The target is the bacterial translational regulator CsrA.

Target sequence: MLILTRKRNESIIINDNIEITVVDVQGEQVRIGINAPKSVSVYRKEIYLEIQAENKKAAEVKSIDLKDILK

Starting minibinder: MSLEEAVERVARRIMEEDGRVDERKVRAMLRLFRYIRSAGAGYGLFERHFREAVEADNDFEAYQILKLFARNAGKRSGLPREVEELIALIDQ

Structure prediction before any mutation:
Amino acid sequence: MLILTRKRNESIIINDNIEITVVDVQGEQVRIGINAPKSVSVYRKEIYLEIQAENKKAAEVKSIDLKDILK
Amino acid sequence: MSLEEAVERVARRIMEEDGRVDERKVRAMLRLFRYIRSAGAGYGLFERHFREAVEADNDFEAYQILKLFARNAGKRSGLPREVEELIALIDQ
Repeated sequence: MLILTRKRNESIIINDNIEITVVDVQGEQVRIGINAPKSVSVYRKEIYLEIQAENKKAAEVKSIDLKDILK
Repeated sequence: MSLEEAVERVARRIMEEDGRVDERKVRAMLRLFRYIRSAGAGYGLFERHFREAVEADNDFEAYQILKLFARNAGKRSGLPREVEELIALIDQ
């Protein structure tokens, strides 16, 4: 696991085309700016996990309904 | 403001280049939204997160949310290639 220490307004570069900047630090909160091509996906982890859970539930319901229709 | 109108508004702001709106990309974003709406499951979750991003004036996050939900809708509907083609157009 790579760990880097950055001050406010300092950045890291990932893969030559993604820049992550510490925009502000206030107590326990860090404001992060991300500059990347549109094709790079960036999500809040909580939103990403919510959609994975919802997708799993939806797939299970759809499979059951299809079997009922064909019977 | 309807969710579809909110999506179009974000699309017009994000797909502007050199003072001009790229209408092809706007239409592609609206088509991606239609995939999300047609899938049904997860639509309310999409609406909540999309509107929260728009209310925070974070159009780029709203766009990322739309792509995430559209990809899921494509996978669940058996149309992942169609969704990815639209995303590839927009991401150009």

Every structure and binding effect described here is a computational prediction, not a measurement.

The first design is G42S+D91N. Binder G42, in a loop, grazes target E54, while binder D91 in helix 5 rests against target K38 and S39. The pair is predicted to be strongly deleterious. The variant cannot be placed reliably on the target, so no contacts explain the result. The starting design remains the incumbent, the best so far.

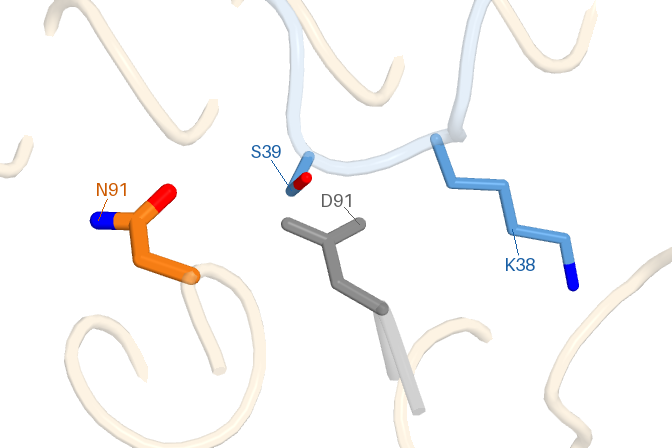
D91N near target K38 and S39, with the variant laid onto the earlier pose (old side chain gray, new orange, target residues blue). Here and below, any dashes link polar atoms that lie close in one sampled model; the text follows the consensus of the predictions, so the two can differ.

Next comes D18E+R20E+I90V. Binder D18 in helix 1 and R20 in a loop have no lasting contact, and I90 in helix 5 only brushes target K38. This design is a better predicted binder and becomes the incumbent. Binder E18 forms a salt bridge with target K38, the V90 backbone hydrogen-bonds to the same lysine, and E20 stays unengaged. Glutamate's extra methylene plausibly brings its charge within reach, although no swap is isolated.

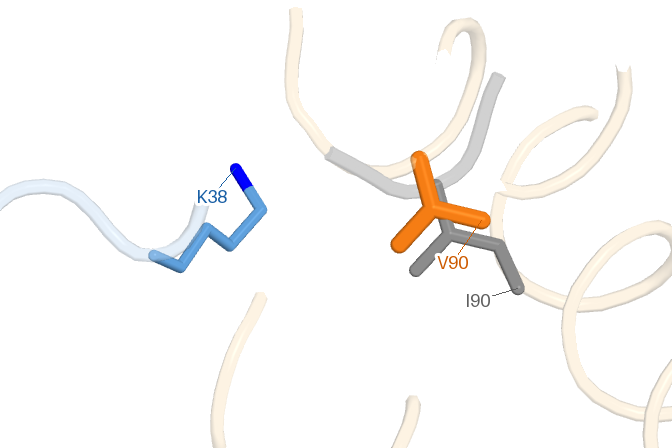
I90V beside target K38.

Y35F+S77T changes binder residues in helices 2 and 4, neither in steady contact with CsrA. The swaps are expected to help, and both are kept. Binder F35 lightly touches target L66 and I69, T77 grazes target V61, and binder R48 gains a salt bridge to target E50. Removing a hydroxyl and adding a methyl may both suit these nonpolar neighbors.

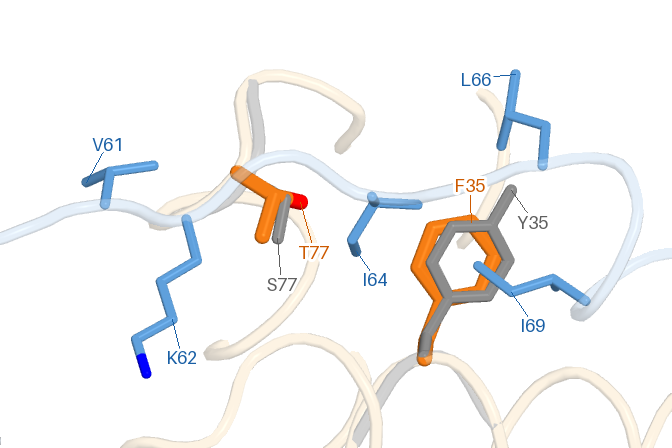
Y35F+S77T near target V61, I64, L66 and I69, with the old binder laid onto the new pose.

A56D replaces a helix 3 alanine that has no regular partner on the target. It is predicted to be beneficial and joins the incumbent. The aspartate finds no partner either, so direct contacts do not explain the gain.

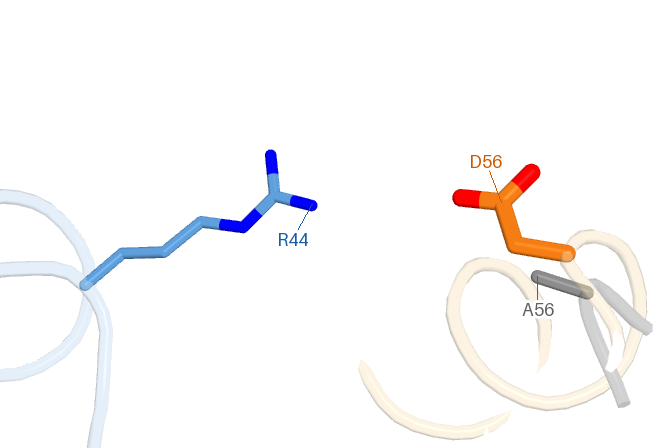
A56D shown with target R44.

Now consider E18D+F35N. In the incumbent, binder E18 pairs with target K38, and F35 now lies against target L66 and L70. The design is expected to be a much weaker binder and is set aside. Both positions lose their contacts. Aspartate is probably too short for the salt bridge and asparagine too polar for the leucines, but their shares cannot be separated.

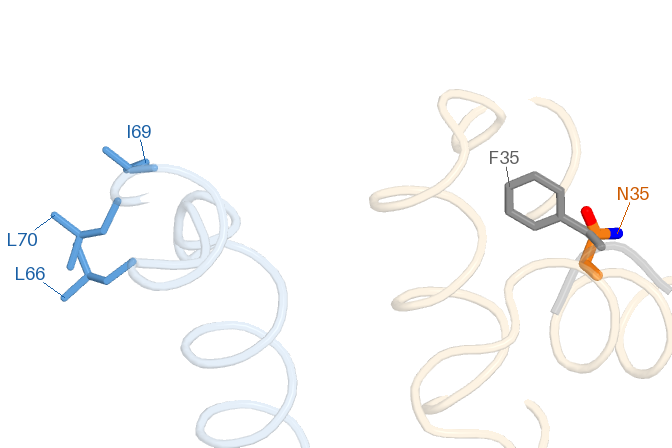
F35N with target L66, I69 and L70.

In S38A+L79H+E82F, binder S38 in helix 2 starts out skimming target L66 and I69. Binder loop residue L79 contacts target L66, K67 and L70, and E82 in helix 5 touches target L70 and forms a salt bridge with target K67. The combination is predicted to be neutral, so the incumbent stays. A38 grazes target I64 and I69, H79 keeps only target L66, and F82 only target L70. The salt bridge may be dispensable, or new contacts from binder R31 and R34 may compensate.

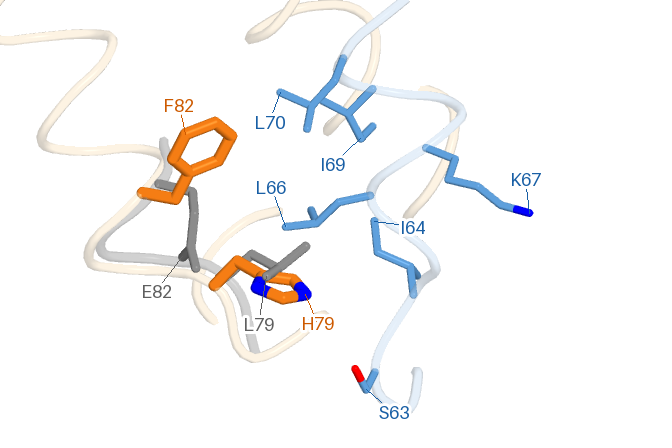
L79H+E82F near target L66, K67 and L70.

F35L+Q64Y+V90Y involves three helices. Binder F35 meets target L66 and L70, Q64 in helix 4 hydrogen-bonds to the backbone of target K38, V40 and V42, and the V90 backbone bonds to target K38. These swaps are predicted to destabilize the complex greatly and are dropped. L35 retains target L66, Y64 touches target V42 without the hydrogen bonds, and Y90 disengages. Losing the glutamine amide, which can both donate to and accept from a backbone, is a likely contributor.

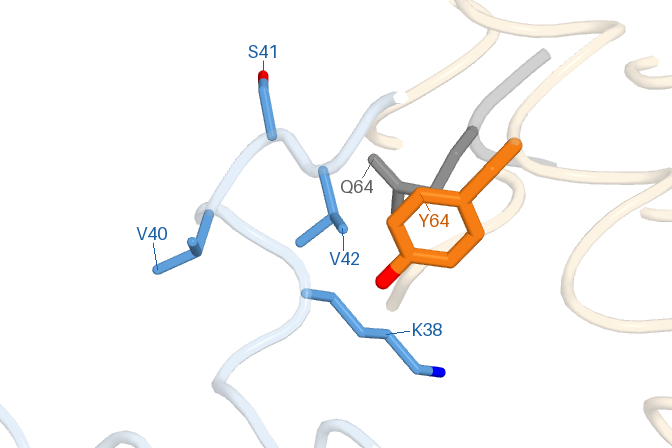
Q64Y with target K38, V40, S41 and V42.

E18N+A39W alters the binder glutamate paired with target K38 and a helix 2 alanine in slight contact with target L66. The result is a far poorer predicted binder, and the incumbent stands. Uncharged N18 loses the salt bridge, W39 merely brushes target E54 and N55, and binder F35 parts from target L66. Lost charge, added bulk or both could be responsible.

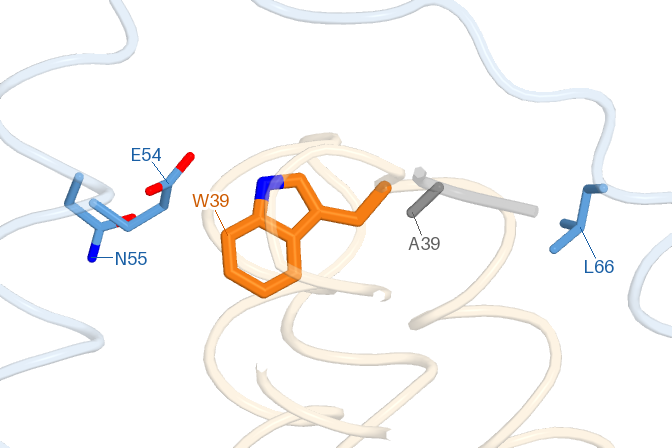
A39W with target E54, N55 and L66.

H49Y is a single swap in helix 3, where the histidine leans on target I47 and hydrogen-bonds to target E50. It is expected to hurt and is not kept. Tyrosine preserves both interactions and also reaches target R44, while binder I14 loses touch with target K38. The local contacts do not explain the decline: more contact need not mean stronger predicted binding.

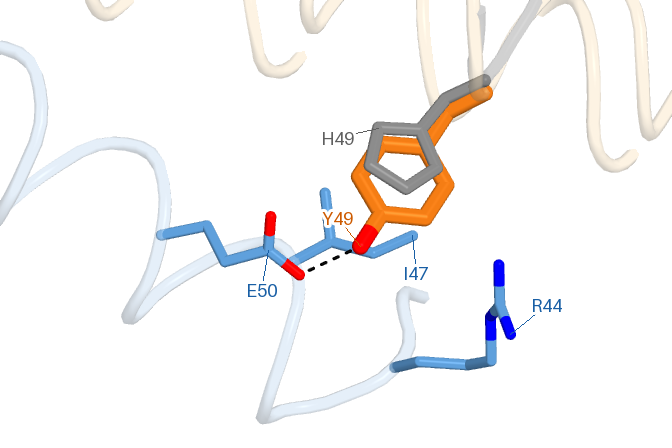
H49Y among target R44, I47 and E50.

I14K+E82R introduces two positive side chains. Binder I14 in helix 1 sits against target K38, and E82 contacts target K67 and L70. The design is predicted to be strongly deleterious and is discarded. K14 makes no steady contact, and binder F60 and Y63 also lose target K38. R82 gives up the salt bridge to target K67 but bonds to the backbone of target L70. Each new charge replaces a neighbor of a target lysine, so repulsion is a reasonable inference.

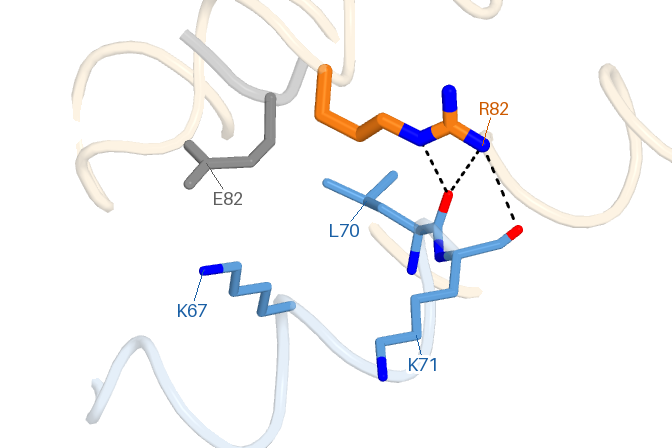
E82R with target K67, L70 and K71.

In F60V+Y63A+L86M, the original helix 4 aromatics both touch target K38, with F60 also covering target P37 and V42. Binder L86 in helix 5 meets target L70. A much weaker binder is expected, leaving the incumbent in place. M86 keeps its contact, but V60 and A63 lose theirs, and binder Q64 loses its bonds to target K38 and V40. The large rings may hold this target loop in position for hydrogen bonding.

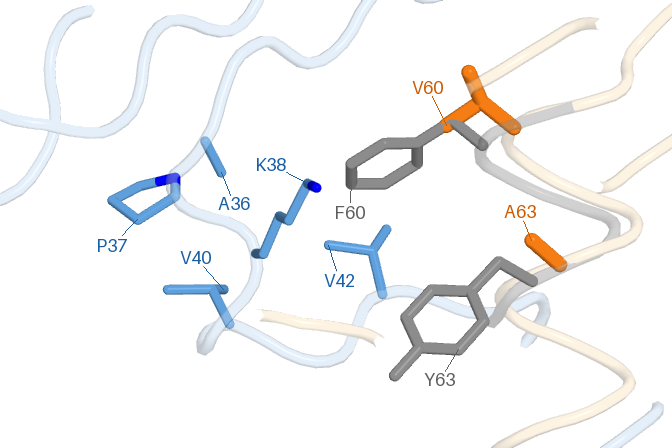
F60V+Y63A near target P37, K38 and V42.

L45R+D91Q replaces a helix 3 leucine lying against target E50 and I51, and the aspartate touching target S39. The pair is expected to hurt badly and is not adopted. No dependable bound arrangement emerges, so the cause is uncertain. Arginine might seem a match for target E50, but it could also disturb nonpolar packing at target I51.

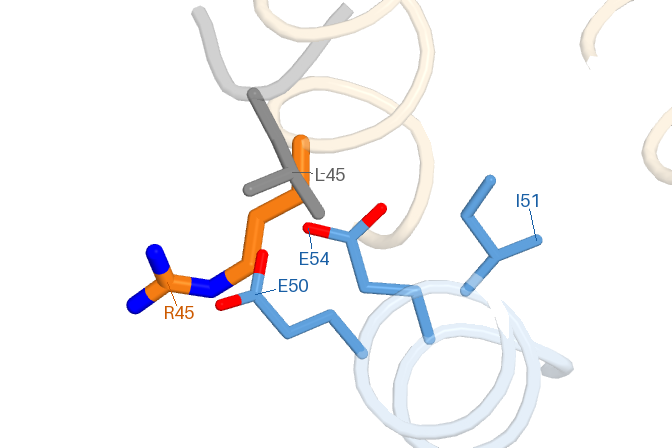
L45R with target E50, I51 and E54.

L86V shortens a binder side chain that rests on target L70. The swap is predicted to be neutral, and the incumbent keeps its leucine. Valine still reaches target L70, as methionine did, suggesting that this contact tolerates nonpolar side chains of different sizes.

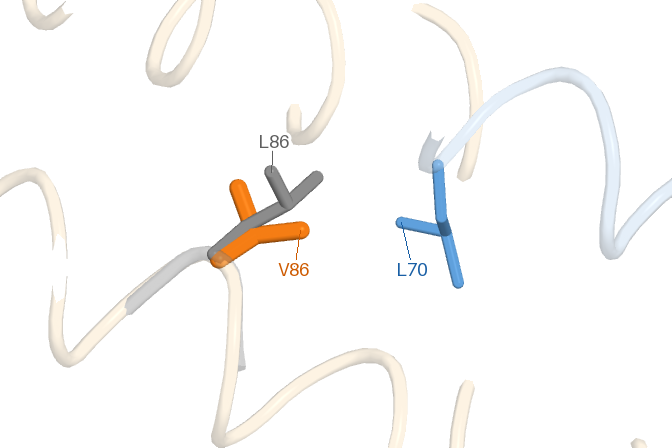
L86V beside target L70.

E18D+F35Y+V90L revisits binder E18 and V90, both engaged with target K38, and F35, against target L66 and L70. It is predicted to destabilize the complex severely, and none of it carries forward. D18 and Y35, the starting residues, again lack steady contacts, and L90 only grazes target K38. The pattern suggests that differences as small as a methylene or a hydroxyl matter here.

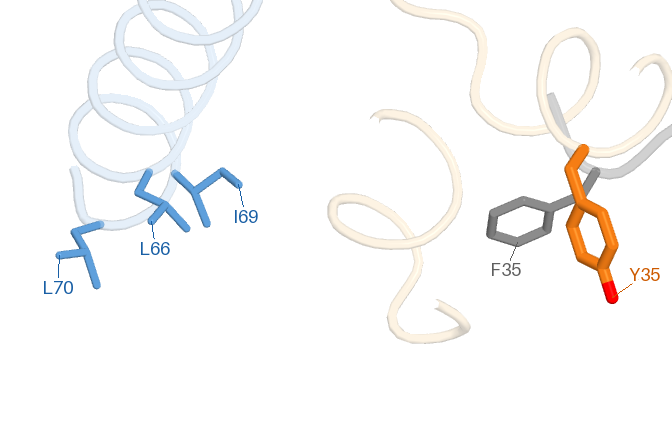
F35Y with target L66, I69 and L70.

A41V+G42A enlarges two adjacent binder loop residues. A41 has no steady contact in the incumbent, and G42 just reaches target E54. The pair is predicted to stabilize the complex, giving a new incumbent. V41 now nestles against target E54, N55 and A58, and A42 against target E54. Modest nonpolar additions probably fill space along the target helix, though neither swap can be credited alone.

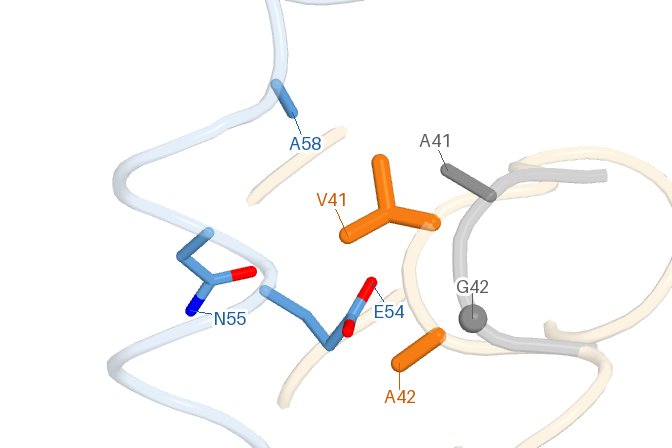
A41V+G42A with target E54, N55 and A58.

R76K+T77F changes neighbors in helix 4, where R76 contacts target N55 and T77 now contacts target I64. This is a poorer predicted binder, so the incumbent holds. K76 scarcely reaches target N55, F77 meets target K62 and L66 instead, and binder R31 loses its contacts with target I69 and L70. Lysine's shorter reach may cost packing, and the ring may shift the target's C-terminal segment.

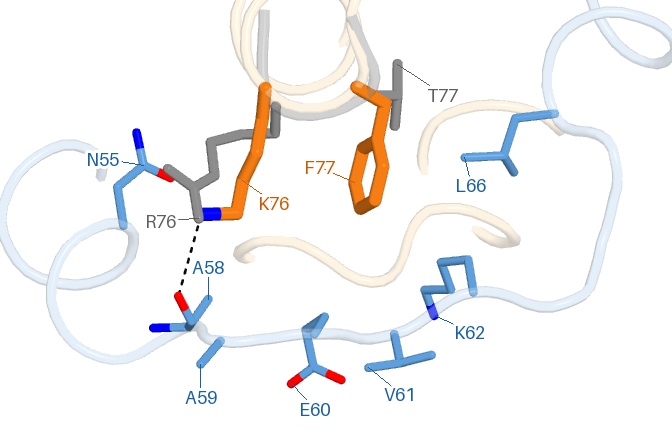
R76K+T77F near target N55, K62 and L66.

A42M lengthens the binder loop alanine that sits against target E54. The swap is predicted to be deleterious and is left out. Methionine touches target I51, E54 and N55, but binder V41 loses target E54 and A58. The longer side chain seems to gain its contacts at its neighbor's expense.

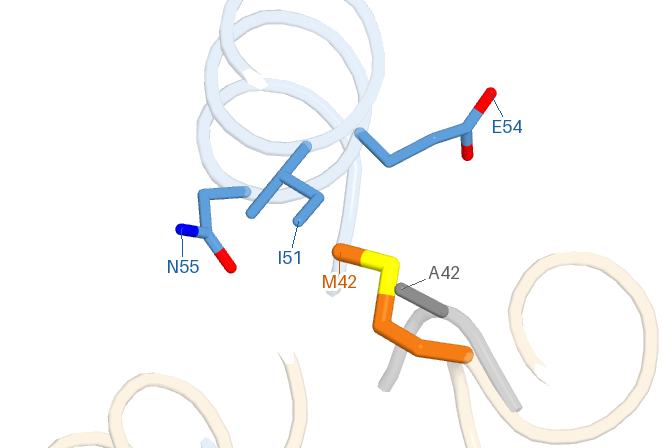
A42M among target I51, E54 and N55.

The best design overall carries D18E+R20E+Y35F+A41V+G42A+A56D+S77T+I90V. Its interface is confidently modelled, and it is expected to be a much stronger binder than the starting design.

Final sequence: MSLEEAVERVARRIMEEEGEVDERKVRAMLRLFRFIRSAGVAYGLFERHFREAVEDDNDFEAYQILKLFARNAGKRTGLPREVEELIALVDQ

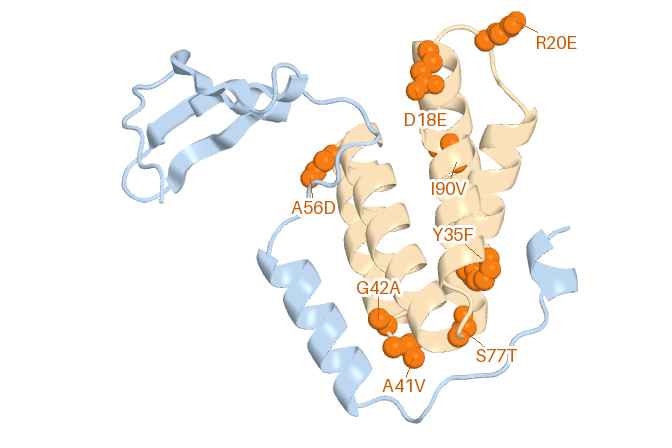
The whole final complex, with the target pale blue, the binder pale orange and side chains that differ from the start as orange spheres.

The predictions favor a binder that surrounds target K38 and bonds to the neighboring backbone. On the binder, that means glutamate at 18, nonpolar I14, aromatic rings at 60 and 63, glutamine at 64 and a compact valine at 90. Along the target helix from I47 to N55, they favor the binder's nonpolar L45, L68 and F69, histidine at 49, and small nonpolar residues at 41 and 42. Near target I64, L66 and I69, they favor binder F35 and T77. Aspartate at binder position 56 is also preferred, without an evident contact.

The binder changes to avoid are shortening or neutralizing E18, adding positive charge beside target lysines, making position 35 polar, trimming the helix 4 rings, and placing bulky residues at 42, 49, 64 or 77. Both designs that replace D91 lack a reliable pose, which argues for keeping it. Of these cautions, only those at 42 and 49 rest on single swaps; the others are inferred from combinations.